# Fitting a nanobody to a helical BAG domain

A helical surface poses a chemical problem: most of its backbone hydrogen bonds are already satisfied, so a binder must work largely with side chains, covering oily ones without stranding charged ones away from water. Here the surface belongs to the BAG domain of Arabidopsis thaliana BAG family molecular chaperone regulator 6, and the binder is a nanobody.

Target: EIATVREQMGDVKKRIEALEASTDQHIEEKEIVVNGELVMNLLLKLDAVEGLHPSIREFRKALATELSSIQDKLDSLK

Starting nanobody: ELQLVESGGGLVQAGGSLTVSCAASGFTLGDYITGWSRQAPGKERELVAMILLLGGTNYADTVEGRFTISRDNAKNTLYLQMNSLKPEDTAMYYCVAAFVDVSGSGLEISPYWGQGTQVTVSG

Predicted complex (target, then binder):
Amino acid sequence: EIATVREQMGDVKKRIEALEASTDQHIEEKEIVVNGELVMNLLLKLDAVEGLHPSIREFRKALATELSSIQDKLDSLK
Amino acid sequence: ELQLVESGGGLVQAGGSLTVSCAASGFTLGDYITGWSRQAPGKERELVAMILLLGGTNYADTVEGRFTISRDNAKNTLYLQMNSLKPEDTAMYYCVAAFVDVSGSGLEISPYWGQGTQVTVSG
Repeated sequence: EIATVREQMGDVKKRIEALEASTDQHIEEKEIVVNGELVMNLLLKLDAVEGLHPSIREFRKALATELSSIQDKLDSLK
Repeated sequence: ELQLVESGGGLVQAGGSLTVSCAASGFTLGDYITGWSRQAPGKERELVAMILLLGGTNYADTVEGRFTISRDNAKNTLYLQMNSLKPEDTAMYYCVAAFVDVSGSGLEISPYWGQGTQVTVSG
């Protein structure tokens, strides 16, 4: 729990950037699945967030959008 | 101990430009979703610009193309550059940081607000 959502998202982004930079074209399906599972886990945790304050709703929406963008990049590598 | 202090508000003519600043202490802005919200009299608070956790930006439709959010990590300061200002941009502008943390099987989001700086656009 000292690891922030920012660190986890940053790690996935770095893994995606490394996969995109690969020149040998051999991208292991396992790498895509592992990173997809990390993103899915974060999205599920985000869905568990509770709060009625409008500002919390806006920040949750913004974070969901950022995670969805990461997921789209992963999907493009398949 | 956590503080967000806005400054730079004031009176400006329609069509003009203004930059507001938000200095943070007690935490590092770059670790959080940060942004600017505004509230005009009689209206709901509206989030107008934000920097997401990985550095992307997002803007409300009402300000896109006119406002630019940026962050200076060395000064731990958030900025909002407002161009082509309109009377309807008149509002109290608040800096906000969203503390997002992993807790067990979920996430916690805790917004922290500054005191605000008034921007008044006369036409």

All structures and binding changes here are computed, and none is confirmed by measurement. Numbering runs sequentially along each chain, without an antibody scheme. Every swap is made in the binder, on the best design so far, called the parent.

## L53Y and L54V

The starting nanobody has no reliable pose, so these leucines in its second binding loop, CDR2, have no assignable contacts. Could a tyrosine and a valine cost it grip? No, the predicted grip stays as poor as before, and the pose remains uncertain.

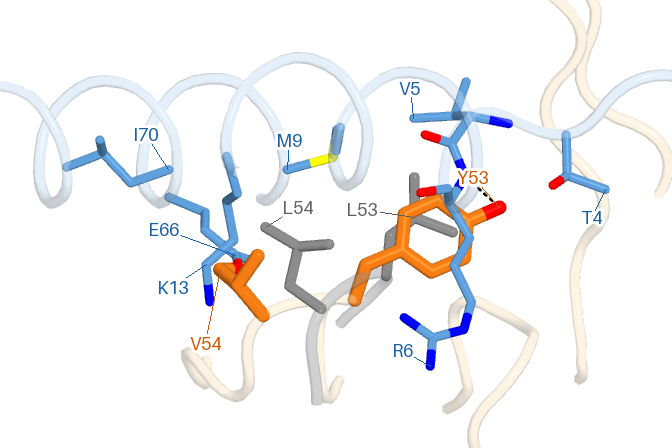
L53Y and L54V are shown near target R6, M9 and E66, with old side chains gray, new ones orange and target residues blue. Dashes in these pictures mark polar contacts in a single prediction; the text counts only contacts that most of the models share.

## L53W and P111M

These swaps enlarge a CDR2 leucine and replace a rigid CDR3 proline, neither with known partners. Might this variant be expected to bind more poorly? No; binding should be similarly poor. No definite pose emerges, and the parent stays.

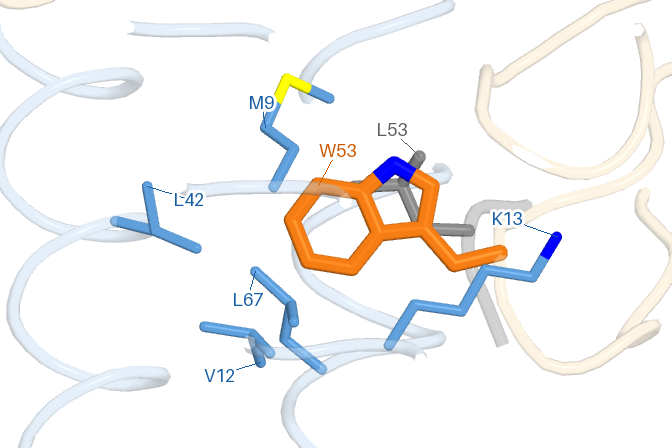
L53W is shown near target M9, V12 and L42, with the old binder laid onto the new pose.

## V102Y and I109W

How does putting aromatic rings at these CDR3 positions change affinity? It probably leaves it unchanged. The added surface does not settle the binder in one place, and both swaps are dropped.

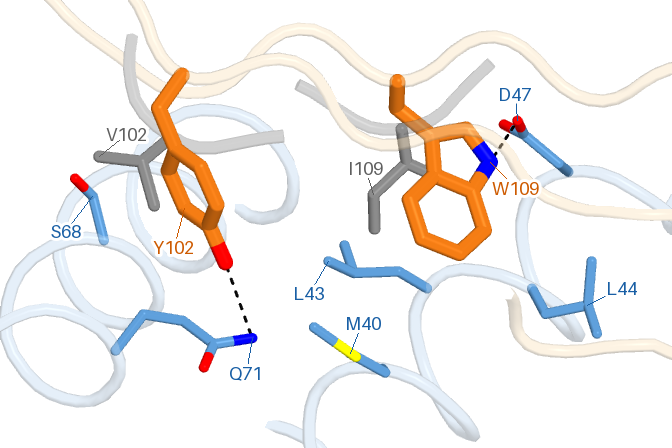
I109W and V102Y appear near target M40, L43 and L44, with the old binder overlaid on the new pose.

## L54Y and I109D

Could a ring in CDR2 and a negative charge in CDR3 loosen the binder's hold? No, the modelled hold is just as poor as the parent's. There are still no trustworthy contacts to interpret.

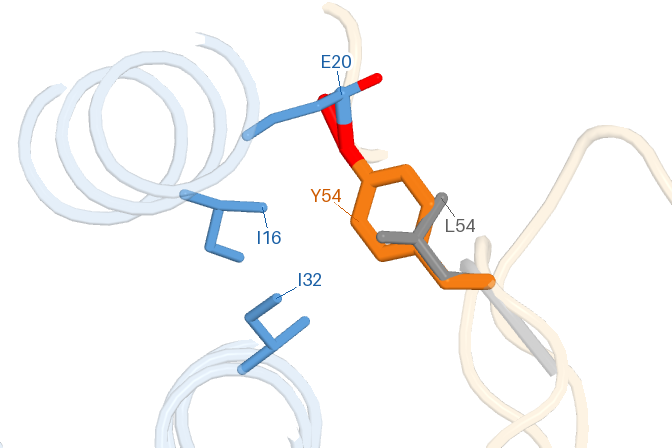
L54Y appears near target I16, E20 and I32, with the old binder overlaid on the new pose.

## I33M, L54E and G106E

This design puts methionine in CDR1 and a glutamate in each of the other loops. Might it bind more poorly? No; equally poor binding is expected. Its placement stays unresolved, and nothing is carried forward.

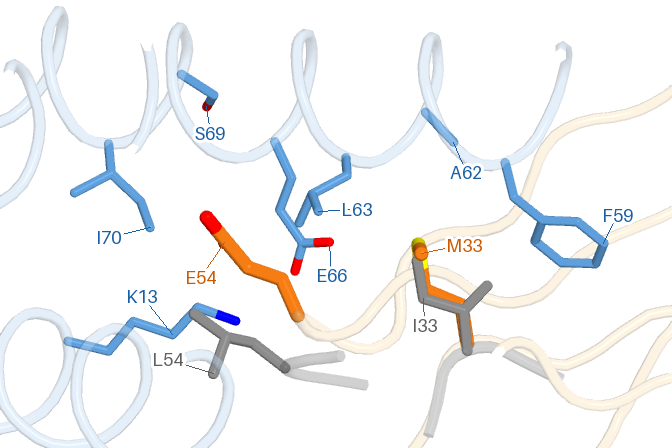
L54E and I33M are shown with target K13, F59 and E66.

## G30D, G106H and P111Y

Flexible glycines in CDR1 and CDR3 gain side chains, and the CDR3 proline becomes aromatic. How does affinity change? Probably not at all. The binder again finds no dependable position.

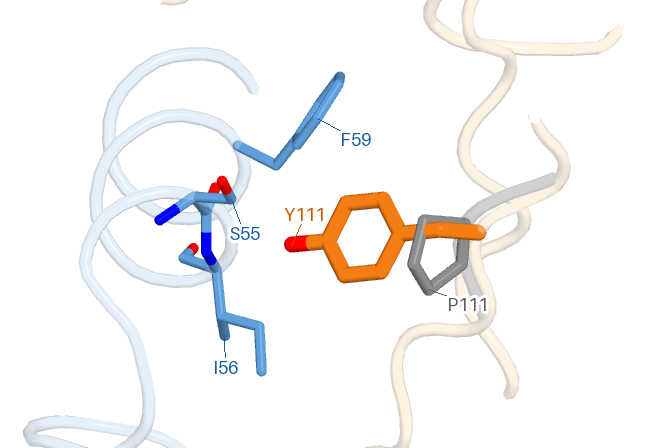
P111Y appears near target S55, I56 and F59, with the old binder overlaid on the new pose.

## L53I

Could moving the branch of this CDR2 side chain toward the backbone cost grip? No, the computed grip remains equally poor. With the pose still uncertain, this says little about which shape the position prefers.

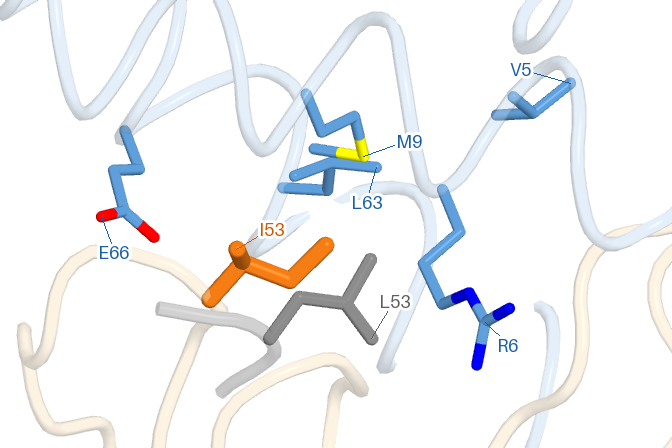
L53I is shown with target R6, M9 and L63.

## L52A and I109F

Might trimming a CDR2 leucine while adding a CDR3 ring be expected to weaken binding? No; it should be just as poor. No clear interface forms, so the starting sequence remains the parent.

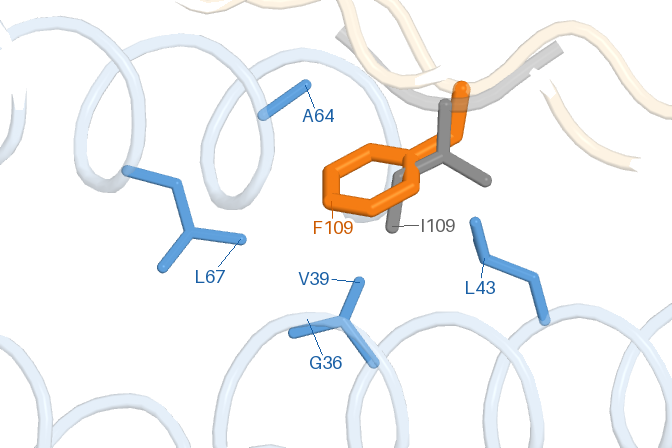
I109F appears near target V39, L43 and L67, with the old binder overlaid on the new pose.

## I33L

Binder I33, in CDR1, has no established partner. How does swapping it for its isomer change affinity? It probably raises it, and this design becomes the parent.

A credible pose now appears, with L33 resting against target F59. Leucine branches one carbon farther from the backbone than isoleucine, which may let it fit the ring or ease the loop's shape. Methionine brought no such gain, suggesting that oiliness alone is insufficient, though its accompanying glutamates cloud the comparison.

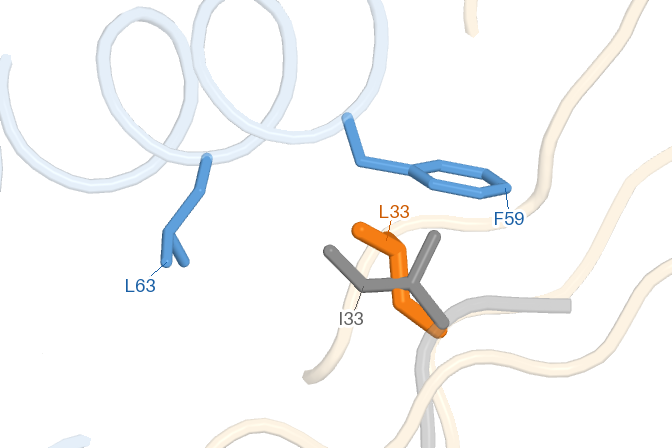
I33L is shown with target F59 and L63.

## L53E and L54F

Binder L53 lies against target R6 and L63, and its backbone hydrogen-bonds to target R6 and E66. Binder L54 touches target M9, G10, K13 and E66, also bonding to E66 through its backbone. Could an acid and a ring here cost grip? Yes, the predicted grip loosens greatly, and the parent stays.

The pose is no longer reliable. Glutamate might pair with target R6, but it would also sit near oily L63 and acidic E66, while phenylalanine may crowd its neighbours. Either swap could be responsible.

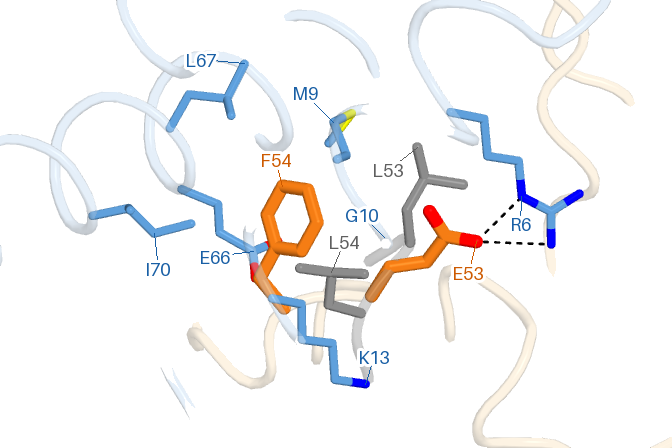
L54F and L53E are shown with target R6, M9, K13 and E66.

## D101L and I109F

In CDR3, D101 has no lasting contact, while I109 leans on target F59 and R60. Might this oilier variant bind more poorly? No; binding should be similar, and the parent stays.

L101 reaches target T4, and F109 meets target L46, V49, L52, I56 and R60. Other contacts come and go, with binder A98 leaving target F59 and binder V100 leaving target L63, so gains and losses may cancel.

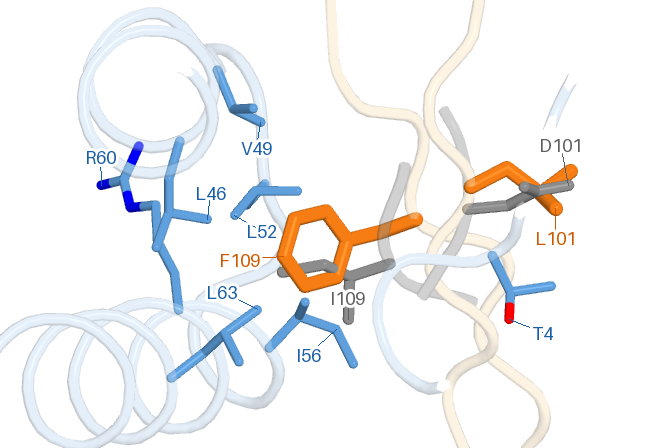
I109F and D101L are shown with target T4, L46, V49 and L52.

## G56T

Binder G56, in CDR2, makes no steady contact. How does threonine change affinity? It probably leaves it about the same, and the swap is dropped. T56 only grazes target E66, perhaps too lightly to matter, while the backbone of binder L53 loses its bond to that glutamate.

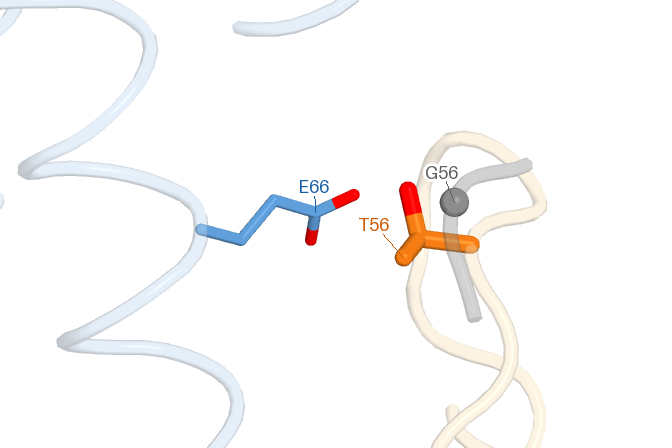
G56T is shown with target E66.

## G104S, G106S and I109F

Both CDR3 glycines brush target K45, and I109 rests on target F59 and R60. Could these swaps cost grip? No, the modelled grip tightens, and all three pass into the parent.

The S104 backbone hydrogen-bonds to target K45, which S106 still only brushes. F109 keeps the isoleucine's partners and adds target L46, V49, L52 and L63. Covering this oily patch plausibly helps, but I109F gave no net gain alongside D101L, so the ring cannot take sole credit.

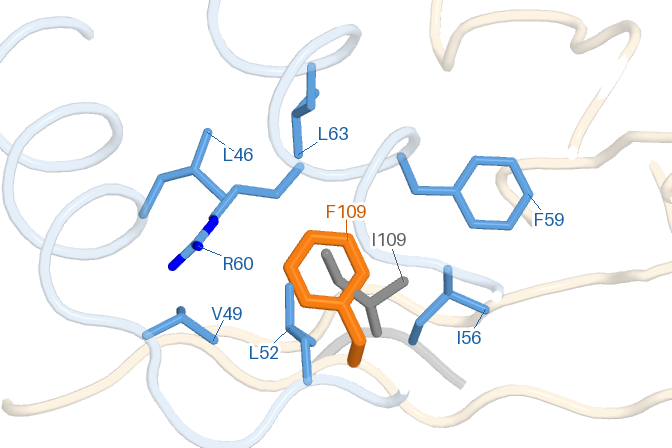
I109F is shown with target L46, V49, L52 and F59.

## D31N and S104G

Binder D31, in CDR1, forms a salt bridge with target R6, and the S104 backbone bonds to target K45. Might removing the charge and restoring glycine be expected to weaken binding? No; this design should bind better, and it becomes the parent.

N31 only skims target R6, while G104 keeps the backbone bond, which needs no side chain. Binder S106 now touches target A48 and hydrogen-bonds to the backbone of target V49. Glycine may let the loop settle closer, although this design alone cannot separate the swaps.

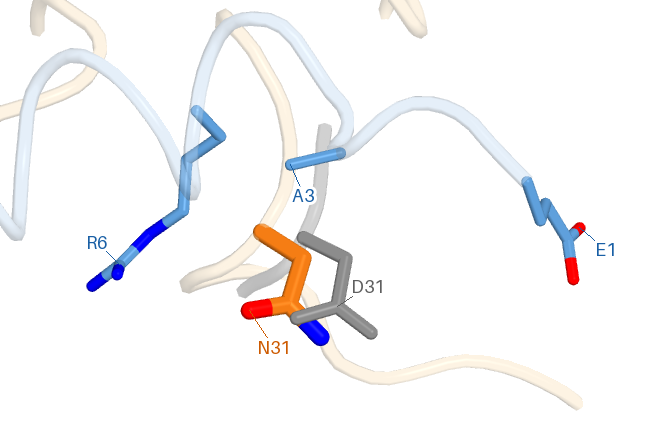
D31N is shown with target E1, A3 and R6.

## V100L, S105G and F109L

In CDR3, V100 touches target V5, S105 grazes target K45 and A48, and F109 sits among target L46, L52, F59, R60 and L63. How do these swaps change affinity? They probably lower it sharply, and none is kept.

The binder loses its defined pose. Leucine may underfill the ring's space or crowd position 100, and another glycine may slacken the loop; the effects cannot be separated.

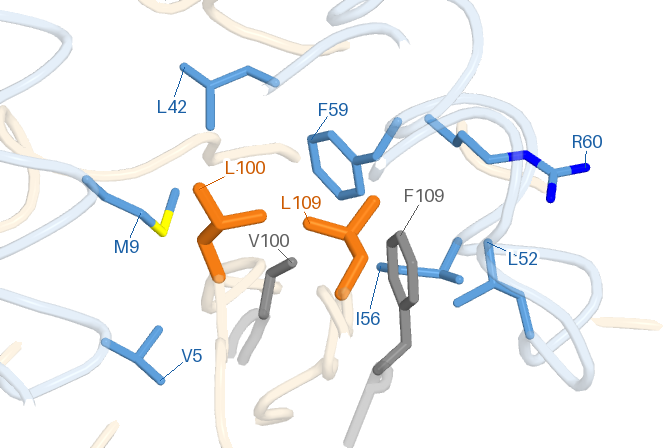
F109L and V100L are shown with target V5, L52, F59 and R60.

## T34I, M50F and L53Y

Binder T34, in CDR1, lightly touches target F59. In CDR2, M50 lies across target E58, F59 and A62, while L53 meets target R6 and L63 and bonds through its backbone to target E66. Could enlarging all three cost grip? Yes, the predicted grip loosens severely, and the parent stands.

No dependable pose survives. A plausible reading is that rigid rings cannot fit where slimmer chains already lie against the helices, though no single swap is isolated.

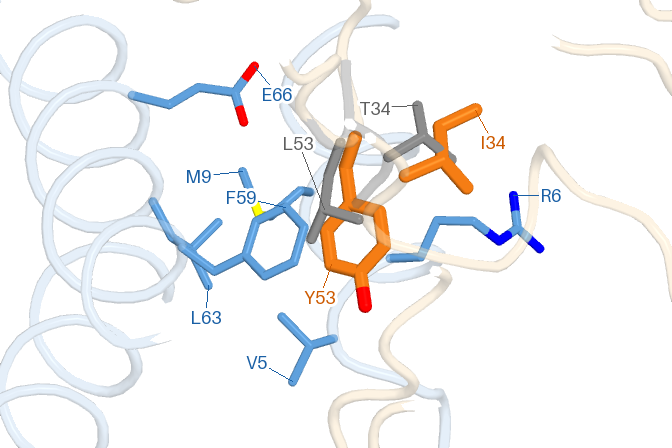
L53Y and T34I are shown with target R6, F59, L63 and E66.

## N31D

Binder N31 skims target R6. Might restoring aspartate be expected to weaken binding? No; it should bind slightly better, and the swap is kept.

D31 also only skims the arginine, with no salt bridge, so the contacts do not explain the gain; loose charge attraction may. The result also points to S104G as the helpful half of the earlier pair.

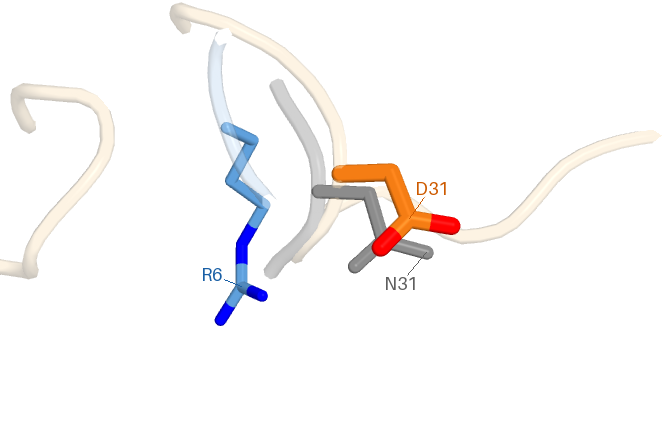
N31D is shown with target R6.

## T34I and A98V

Binder T34 grazes target F59, and A98, in CDR3, rests against the same ring. How do larger, oilier side chains change affinity? They probably raise it, and both join the parent.

I34 still touches the ring lightly and V98 lies against it. Binder V100 takes over from F109 at target L63, and binder W113 leaves target I56. A snugger nonpolar surround for target F59 may explain the pair's gain. Since T34I is tolerated here, the earlier collapse more likely came from M50F or L53Y.

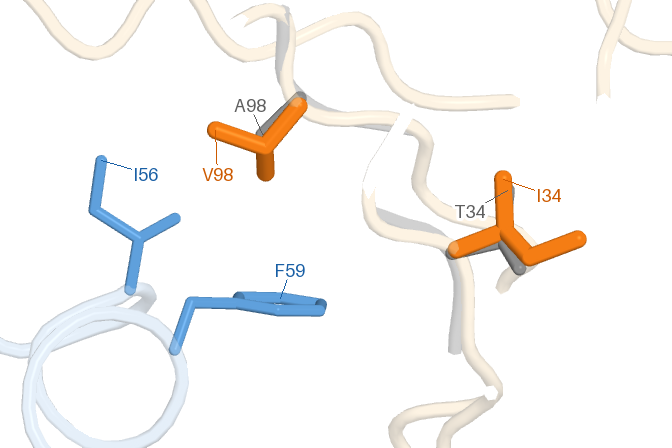
A98V and T34I are shown with target I56 and F59.

## L52A and D101L

Binder L52 lies against target A62 and E66, while D101 brushes target V5. Could these swaps cost grip? Yes, the computed grip loosens, and the parent is retained.

A52 reaches target E66 but no longer A62, and L101 meets target T4. Binder V100 gains a backbone bond to target V5 but leaves target L63, while binder M50 and L53 lose target E58 and M9, respectively. Thinner CDR2 packing may outweigh the gains, though D101L could share the blame.

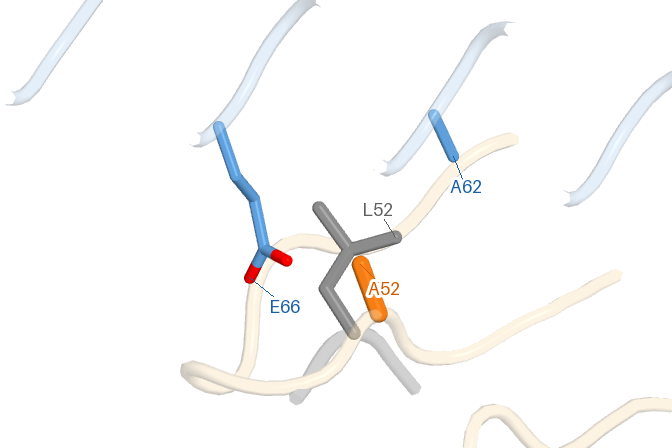
L52A is shown with target A62 and E66.

## What this target wants

The best design overall carries I33L, T34I, A98V, G106S and I109F. It has a confidently modelled interface and is predicted to bind far better than the start.

Final nanobody: ELQLVESGGGLVQAGGSLTVSCAASGFTLGDYLIGWSRQAPGKERELVAMILLLGGTNYADTVEGRFTISRDNAKNTLYLQMNSLKPEDTAMYYCVAVFVDVSGSSLEFSPYWGQGTQVTVSG

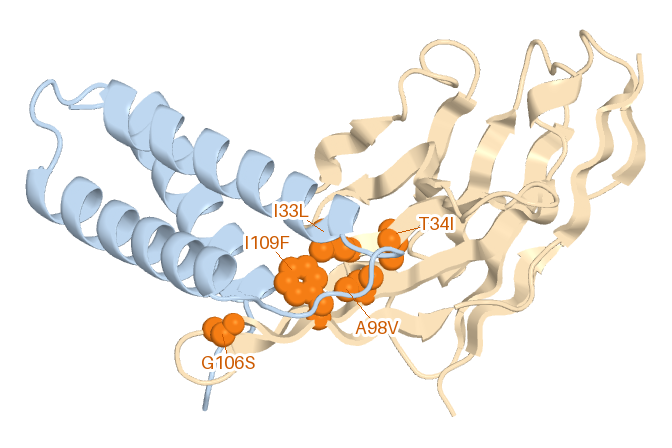
The whole complex shows the target in pale blue, the binder in pale orange and side chains that differ from the start as orange spheres.

The predictions favor a nonpolar surround for target F59, built from binder L33, M50, V96, V98, F109 and framework L47. Leucine at 33 has the clearest support, because that swap alone yields a defined pose. The better designs also carry phenylalanine at 109, reaching the oily patch at target L46, V49 and L52.

In CDR2, they favor leucines at 52, 53 and 54, which cover target M9, A62, L63 and I70 while the loop's backbone bonds to target E66. In CDR3, they favor small residues for polar contacts: G104 bonding to target K45, and S106 to the backbone of target A48 and V49. Aspartate at binder 31, near target R6, is a slight preference.

The predictions argue against combinations that put rings or charge at binder 50, 53 and 54, trim binder L52 while making 101 oily, or remove the ring at 109 while altering 100 and 105. These warnings come from grouped swaps, so they apply most firmly to the groups.